Designing a minibinder against a Geobacter DUF2019 protein

The target is a DUF2019 domain-containing protein from Geobacter sp. DSM 9736, possibly one domain of it: MSDEKVSRLQIRFTAAAKAHHDAIESMDEVRAVSHARLIEGLACSLRQLGDAGHGAVMALLACDEDAVAGMAAVCFIRSHTENSVAILRRLSEKHDLLGFRASVALERWEAGEWGP

The starting binder has 79 residues: PITDEELVRFIRLLVASVSTPPGGYDEPIGAGLSARILRRVRPDDKRFLKSKGIELTPAQERLLDRVYDEAIAAAEAAA

Computed backbone of the complex, before any changes:
């Protein structure tokens, strides 16, 4: 029951993160906004699960799909700091949008400018 | 070639993608970002637009710089 709910949140987060990245790469503002709002809600739901959501968050951070791991890192850096920072450092080595954004996210986190 | 309106929308999309968690799509461009971060991301955003085959006229280059300069000024005023 709770495992099924957690699994569905993880699957939806994975799909939404990939779709969000695809929307940005194709310069599709409408789709990017739609998926960003979905990601925000899914992240909130996973955070509200506390310990029950921990395994899903760890699986998202460990995802082979960089768009998913990167999005999870920025969404969960407060609760999963060491793992998230490690993901952002790895991604920052890339020479594409994901790498550039991961580098900026790390800089904001380390400077205490993560925002509200 | 893209329109000026399309260019501003693309800039909004790119700057919003810096937000944490993803957000700011409905906000003024660069809301919540520091001037330092806005200055940092401008050249990456120009590079990204070029990588997508989006060619800017000289007037559009100036428009892009004005959008970022205005966001930076707003960030400095809010600091």
């Amino acid at each position: 029951m709770s495992d099924e709910k957690v699994s569905r949140l993880q699957i939806r987060f994975t799909a939404a993160a990939k779709a969000h990245h695809d929307a940005i790469e194709s310069m599709d503002e409408v789709r990017a906004v739609s998926h960003a709002r979905l990601i925000e809600g899914l992240a909130c739901s996973l955070r509200q699960l506390g310990d029950a959501g921990h395994g899903a968050v760890m699986a998202l951070l460990a995802c082979d799909e960089d768009a998913v791991a990167g999005m999870a890192a920025v969404c969960f850096i407060r609760s999963h700091t060491e793992n998230s920072v490690a993901i952002l450092r790895r991604l920052s080595e890339k020479h594409d949008l994901l790498g550039f954004r991961a580098s900026v996210a790390l800089e904001r986190w380390e400077a205490g400018e993560w925002g509200p | 070639p893209i329109t000026d309106e399309e260019l501003v929308r693309f800039i909004r999309l790119l700057v919003a993608s810096v937000s944490t968690p993803p957000g700011g799509y409905d906000e003024p461009i660069g809301a919540g970002l520091s001037a330092r971060i806005l200055r940092r991301v401008r050249p990456d955003d120009k590079r990204f637009l070029k990588s997508k085959g989006i060619e800017l006229t000289p007037a559009q280059e100036r428009l892009l710089d004005r959008v970022y300069d205005e966001a930076i000024a707003a960030a400095e005023a809010a600091a």

The site is mostly helical. One side runs from the target's His20 to Glu40, with Met27 exposed in a loop. The other includes the target's hydrophobic Leu97, Phe100 and Val104 and charged Arg101, Glu107, Arg108 and Glu113. Every structure and binding effect here is computed, not measured. Each variant is compared with the parent, the best design so far, and its substitutions are kept only if it becomes the new parent.

What does Thr20Tyr do in the loop after the binder's first helix? Predicted affinity rises, and the variant becomes the parent. Threonine hydrogen-bonds to the target's Arg108 and the backbone of its Trp114. Tyrosine gives up those bonds but keeps contact with Trp114 and reaches the target's Val74 and Ala105. Covering this hydrophobic patch with a ring appears to be worth more.

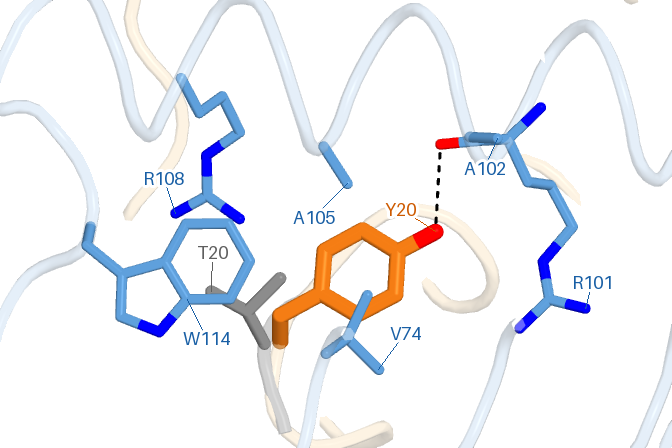
Thr20Tyr near target Val74, Ala105 and Trp114, with the old side chain gray, the new one orange and target residues blue. Here and below, any dashes link polar atoms that lie close in one sampled model; the text goes by what most predictions agree on, which may be fewer bonds.

How does Arg36Lys/Lys52Ile fare in the second helix? It is expected to be a much weaker binder. Lysine at 36 keeps arginine's salt bridge to the target's Glu107 but loses the one to Glu113, perhaps because its smaller charged group cannot span both. Isoleucine at 52 still touches the target's Met27 but cannot bond to Glu25. The two effects cannot be separated here.

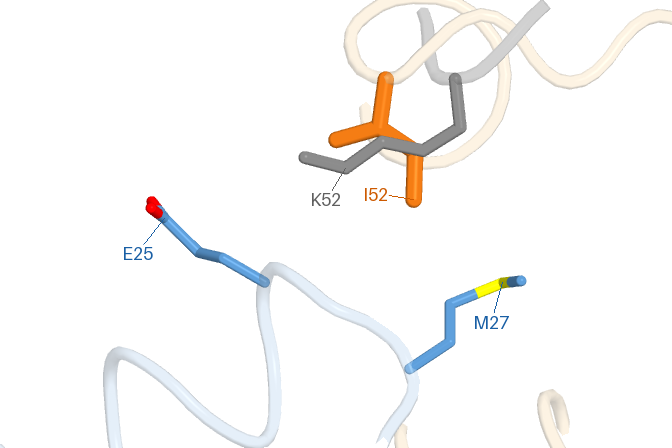
Lys52Ile beside target Glu25 and Met27.

What about Arg9Asn/Lys52Tyr, with one substitution in each of the first two helices? The modelled interface deteriorates. Neutral asparagine loses arginine's salt bridge to the target's Glu29, while tyrosine rests on the target's Met27 without lysine's bonds to Glu25. The binder's Phe48 also shifts away from Glu25 and Met27, so altered packing may matter as much as charge.

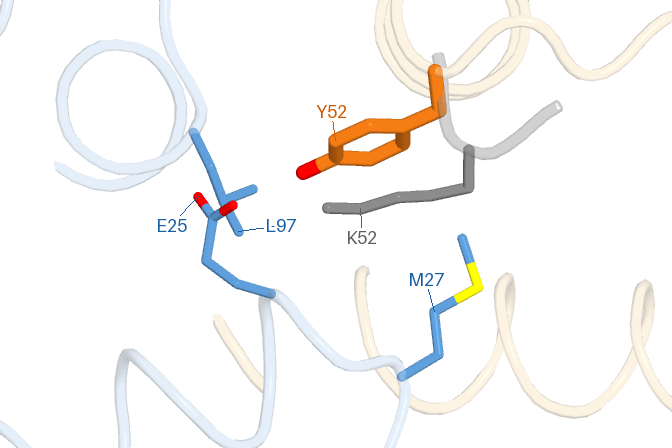
Lys52Tyr with target Glu25, Met27 and Leu97.

What follows from Leu33Tyr/Phe48Pro, in the loop and second helix? Predicted affinity falls sharply. Tyrosine lies against the target's Arg108, as leucine does. Phenylalanine spans the target's Glu25, Met27 and Leu97, whereas proline reaches only Leu97. Proline also lacks the backbone hydrogen that a helix needs, making it the likelier cause, though it is not tested alone.

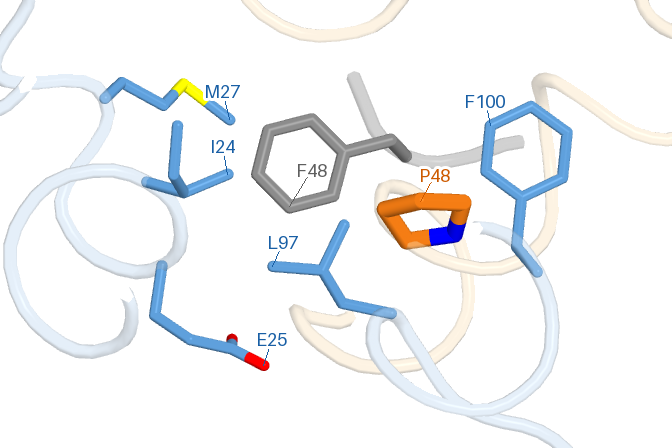
Phe48Pro among target Glu25, Met27 and Leu97.

Where does Leu13His/Ile37Glu, a change to both interface helices, stand? It scores far below the parent in the prediction. Histidine keeps leucine's contacts with the target's Ile24 and Glu29 but trades Met27 for Ala32. Glutamate gains a salt bridge to the target's Arg108, yet loses isoleucine's packing on Val104 and Glu107 and sits near the like-charged Glu113. Polar groups seem poor replacements for this hydrophobic packing.

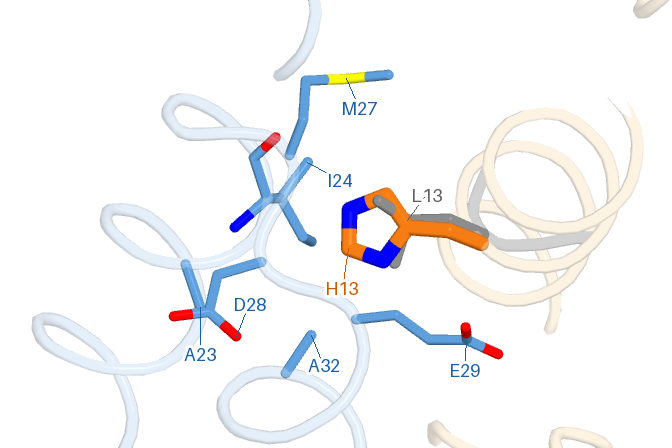
Leu13His near target Ile24, Met27, Glu29 and Ala32.

How does the second helix take Ile37Ser/Val41Ile? The pair is predicted to be harmful. Small serine only grazes the target's Arg108 and Glu113, leaving the surface that isoleucine covers. Position 41 moves from the target's Phe100 to Val104, which apparently does not make up the difference.

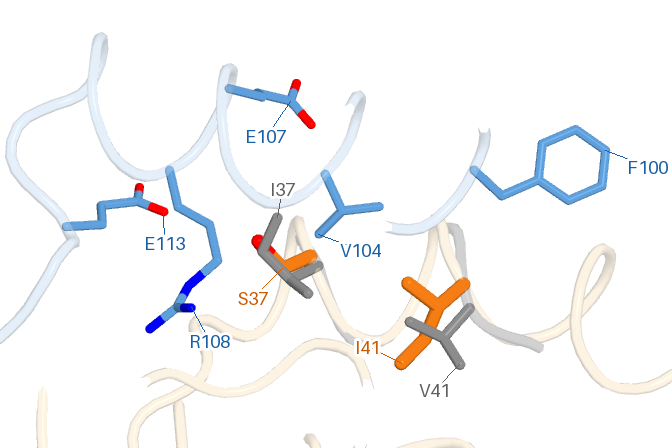
Ile37Ser/Val41Ile facing target Phe100, Val104, Glu107 and Arg108.

What is the effect of Ser19Gly/Asp44Glu? The modelled interface improves, and both substitutions pass into the parent. Position 19, at the end of the first helix, hardly meets the target's Arg108 either way, and both acids at 44 lie against the target's Phe100. The contacts do not explain the gain. Glycine may ease the turn into the loop, and glutamate generally suits a helix better than aspartate.

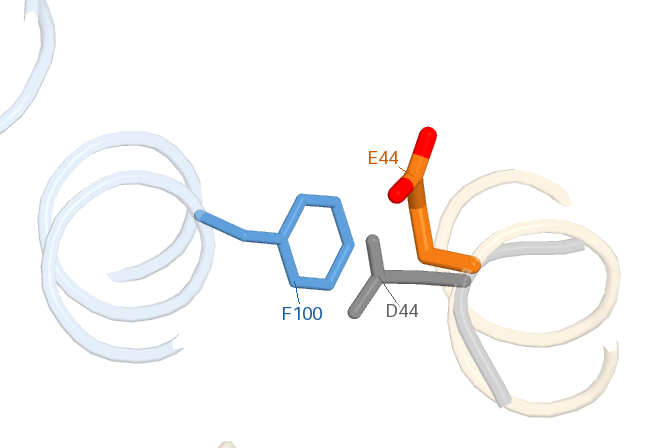
Asp44Glu next to target Phe100.

What happens with Ser34Tyr, just before the second helix? This variant is expected to bind far more weakly. Serine hydrogen-bonds to the target's Glu113, while tyrosine finds no lasting partner. The binder's Val18 also loses its backbone hydrogen bond to the target's Arg108, suggesting that the bulky ring disturbs the fit beyond its own position.

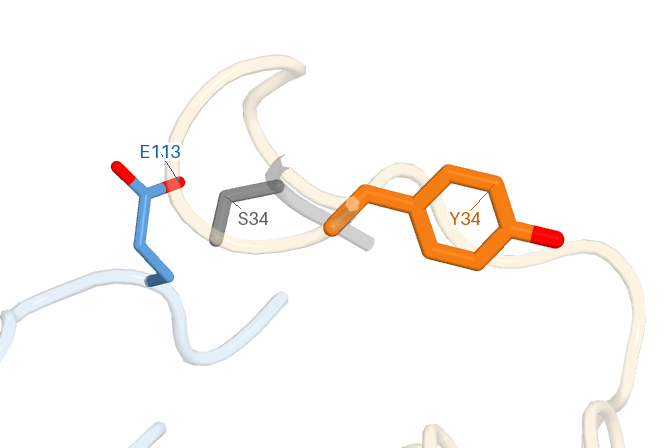
Ser34Tyr and target Glu113.

How does Arg9Asn/Phe10Asn compare, early in the first helix? Predicted affinity is essentially unchanged, so the parent stays. Arginine by now only brushes the target's Glu29, and asparagine settles against it. The second asparagine touches the target's Met27, as phenylalanine does. This edge seems to tolerate smaller polar residues.

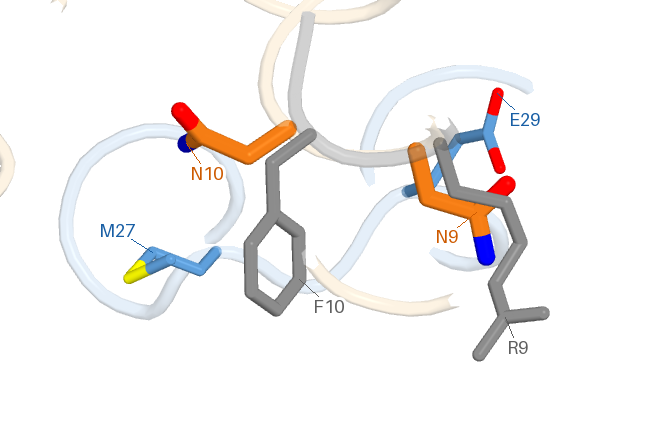
Arg9Asn/Phe10Asn beside target Met27 and Glu29.

What comes of placing a ring in each interface helix with Leu13Phe/Arg36Phe? The modelled interface deteriorates badly. Phenylalanine at 13 keeps leucine's partners and adds the target's Ala32, but at 36 it cannot form arginine's salt bridges to the target's Glu107 and Glu113. The binder's Asp26 also loses its salt bridge to the target's Arg37. Lost charge pairing is a plausible cause, although crowding at 13 may contribute.

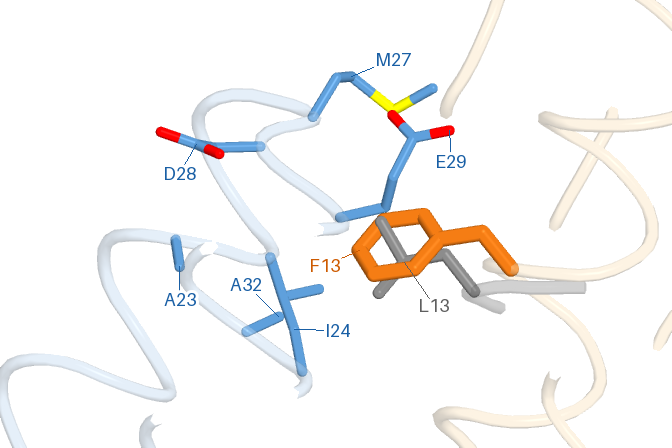
Leu13Phe among target Ile24, Met27, Glu29 and Ala32.

What does the loop make of Ser34Arg? The substitution is predicted to be harmful. A positive charge might seem to suit the target's Glu113, yet arginine makes no stable contact in place of serine's hydrogen bond. The binder's Leu33 moves against that glutamate instead, which suggests that the longer side chain rearranges the loop.

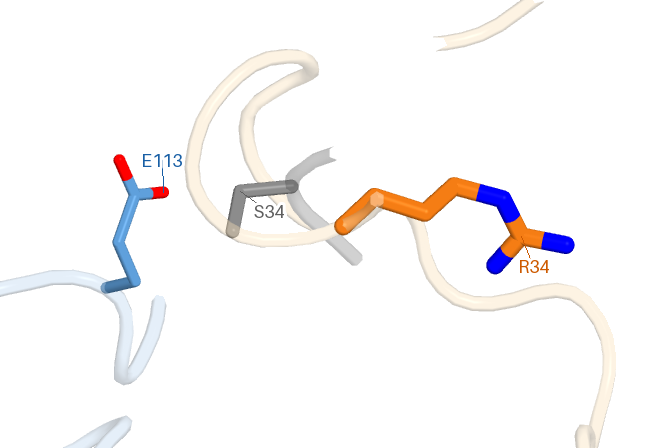
Ser34Arg with target Glu113.

And Pro21Leu/Pro22Gln, earlier in the same loop? A weaker binder is expected. Position 21 leaves the target's Val74 and Cys75 for Ala36, Ile39 and Glu40. Position 22 exchanges packing on the target's Trp114 for a hydrogen bond to Arg108. Prolines restrict the backbone, so removing both may cost more in loop shape than the new contacts return.

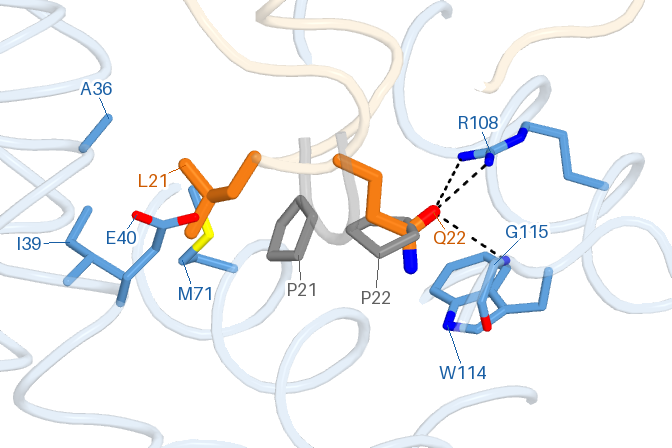
Pro21Leu/Pro22Gln near target Ala36, Ile39, Glu40, Arg108 and Trp114.

How does Arg9Leu/Leu33Met, in the first helix and loop, turn out? It scores below the parent in the model. Position 9 has only marginal contact with the target's Glu29 before and after. Methionine at 33 largely loses leucine's packing against the target's Arg108. That may explain the decline, but neither substitution is isolated.

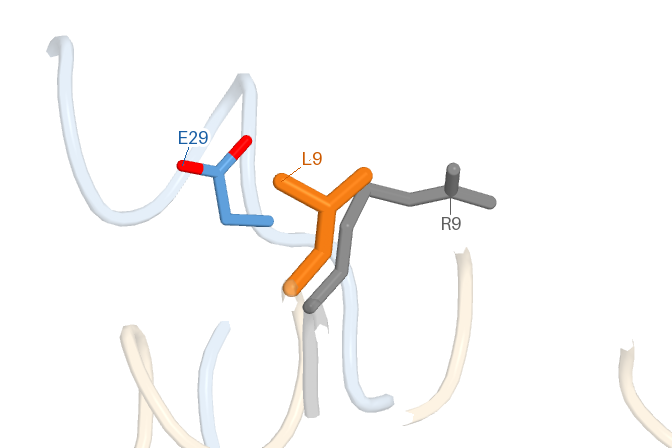
Arg9Leu beside target Glu29.

What does Ser34Lys bring to the loop? Predicted affinity falls. Lysine loses serine's hydrogen bond to the target's Glu113 and forms no salt bridge in return. Farther along, the binder's Tyr25 loses its hold on the target's His20 and Val33. As with tyrosine and arginine, a large side chain here seems to unsettle other contacts.

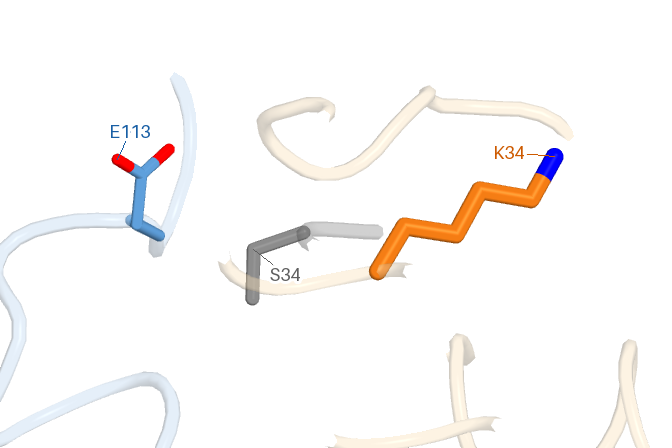
Ser34Lys near target Glu113.

What changes with Leu14Tyr in the first helix? It is predicted to be harmless but no help, and is not kept. Leucine scarcely reaches the target's Ile24 and Met27, while tyrosine packs against Leu97 and Phe100. Losses elsewhere may cancel this gain, including the bonds from the binder's Val18 and Asp26 to the target's Arg108 and Arg37.

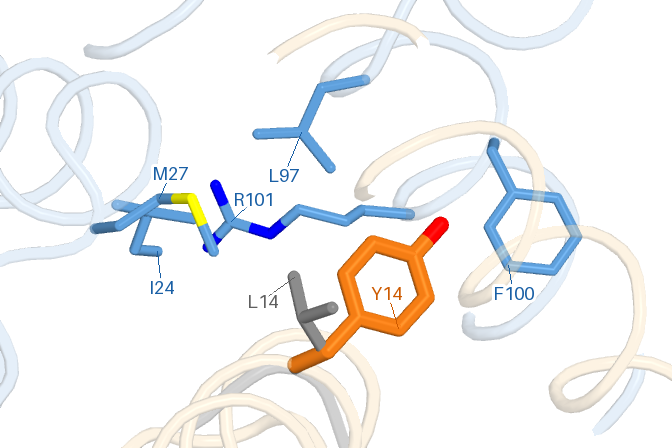
Leu14Tyr among target Ile24, Met27, Leu97 and Phe100.

How does the second helix respond to Arg36Tyr/Val41Tyr? Predicted affinity drops steeply. Tyrosine at 41 touches the target's Phe100, as valine does, but tyrosine at 36 gives up the salt bridges to the target's Glu107 and Glu113. Every variant lacking the binder's Arg36 fares much worse, which points to that residue, although each carries a second substitution.

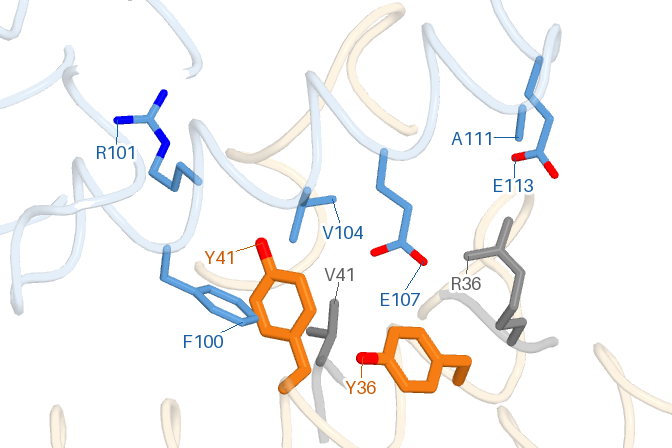
Arg36Tyr/Val41Tyr facing target Phe100, Glu107 and Glu113.

What results from Pro43Ala/Ala71Leu, in the second and third helices? It is expected to be a stronger binder and becomes the parent. Neither position holds a steady contact with the target before or after, so the effect is presumably indirect. Alanine may regularize the second helix, and leucine may firm up the binder's fold. The binder's Pro22 and Ile54 gain contacts with the target's Glu40 and Met27, respectively, while the binder's Ser34 loses its hydrogen bond, which is thus apparently dispensable.

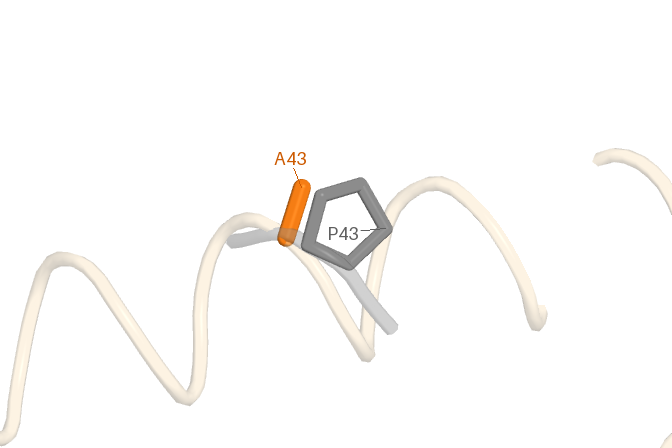
Pro43Ala, with no target residue close enough to be drawn.

What about Pro21Val/Arg47Asn, in the loop and second helix? The modelled interface deteriorates. Proline now rests on the target's Met71, whereas valine meets Trp114, and the binder's Val18 loses its backbone bond to the target's Arg108. Asparagine drops arginine's faint contacts with the target's His95, Asp96 and Leu97. A change in loop shape is again a reasonable, unproven explanation.

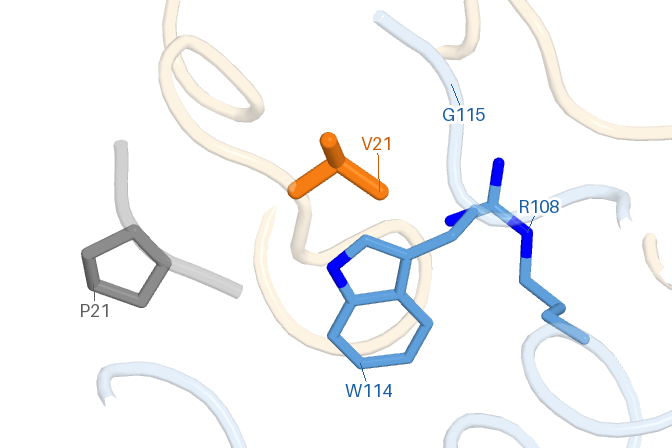
Pro21Val near target Arg108, Trp114 and Gly115, with the old binder overlaid on the new pose.

What does Arg40Ser/Lys52Glu do in the second helix? It scores about level with the parent in the prediction and is not adopted. Serine keeps contact with the target's Phe100 but loses arginine's bonds to Ser103 and Glu107. Glutamate loses lysine's bonds to the target's Glu25. These charge pairs seem to add little, so the earlier declines involving position 52 cannot simply be blamed on its lost salt bridge.

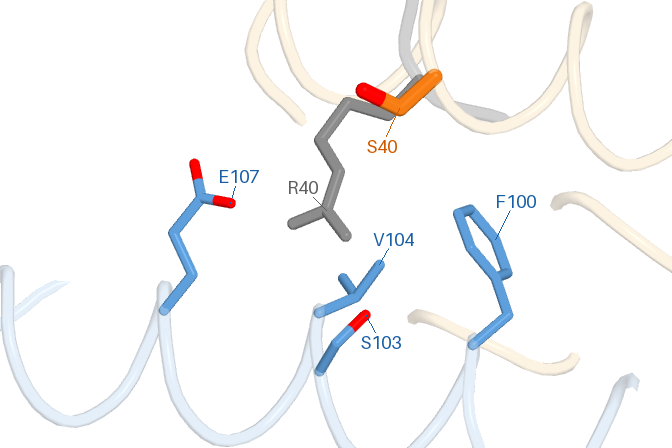
Arg40Ser beside target Phe100, Ser103 and Glu107.

The best design carries Ser19Gly/Thr20Tyr/Pro43Ala/Asp44Glu/Ala71Leu. It is predicted to bind far better than the starting binder, with a confidently modelled interface: PITDEELVRFIRLLVASVGYPPGGYDEPIGAGLSARILRRVRAEDKRFLKSKGIELTPAQERLLDRVYDELIAAAEAAA

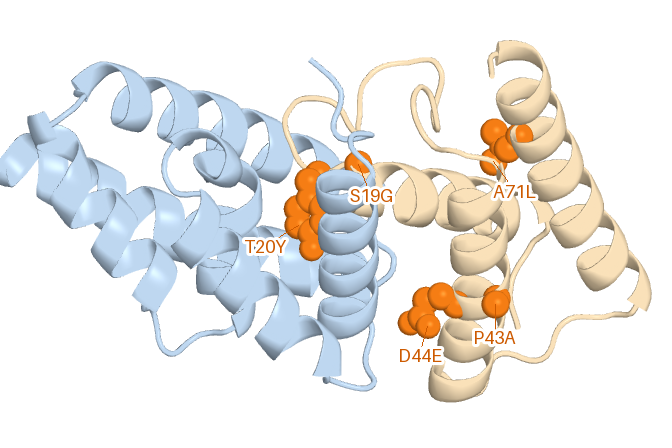
The final complex, with the target pale blue, the binder pale orange and side chains that differ from the start as orange spheres.

What, then, does this target want from a binder? The predictions favor hydrophobic coverage of both sides of the site. Tyrosine at binder position 20, the only gain traced to a single substitution, finishes against the target's Met71, Val74 and Arg101. The binder's Leu13 and Phe48 cover the region around the target's Met27, while its Val18 and Ile37 cover the target's Val104. Among charged residues, arginine at 36, facing the target's Glu107 and Glu113, has the strongest support. The evidence for 13, 36, 37 and 48 comes from paired substitutions, and position 18 is untested.

The predictions also favor a loop with small serine at 34 and its prolines retained, along with the pairs Gly19/Glu44 and Ala43/Leu71 in the binder. Binder positions 9, 10, 14, 40 and 52 tolerate at least some changes. They argue against large side chains at 34, polar ones at 37, proline at 48 and replacing arginine at 36.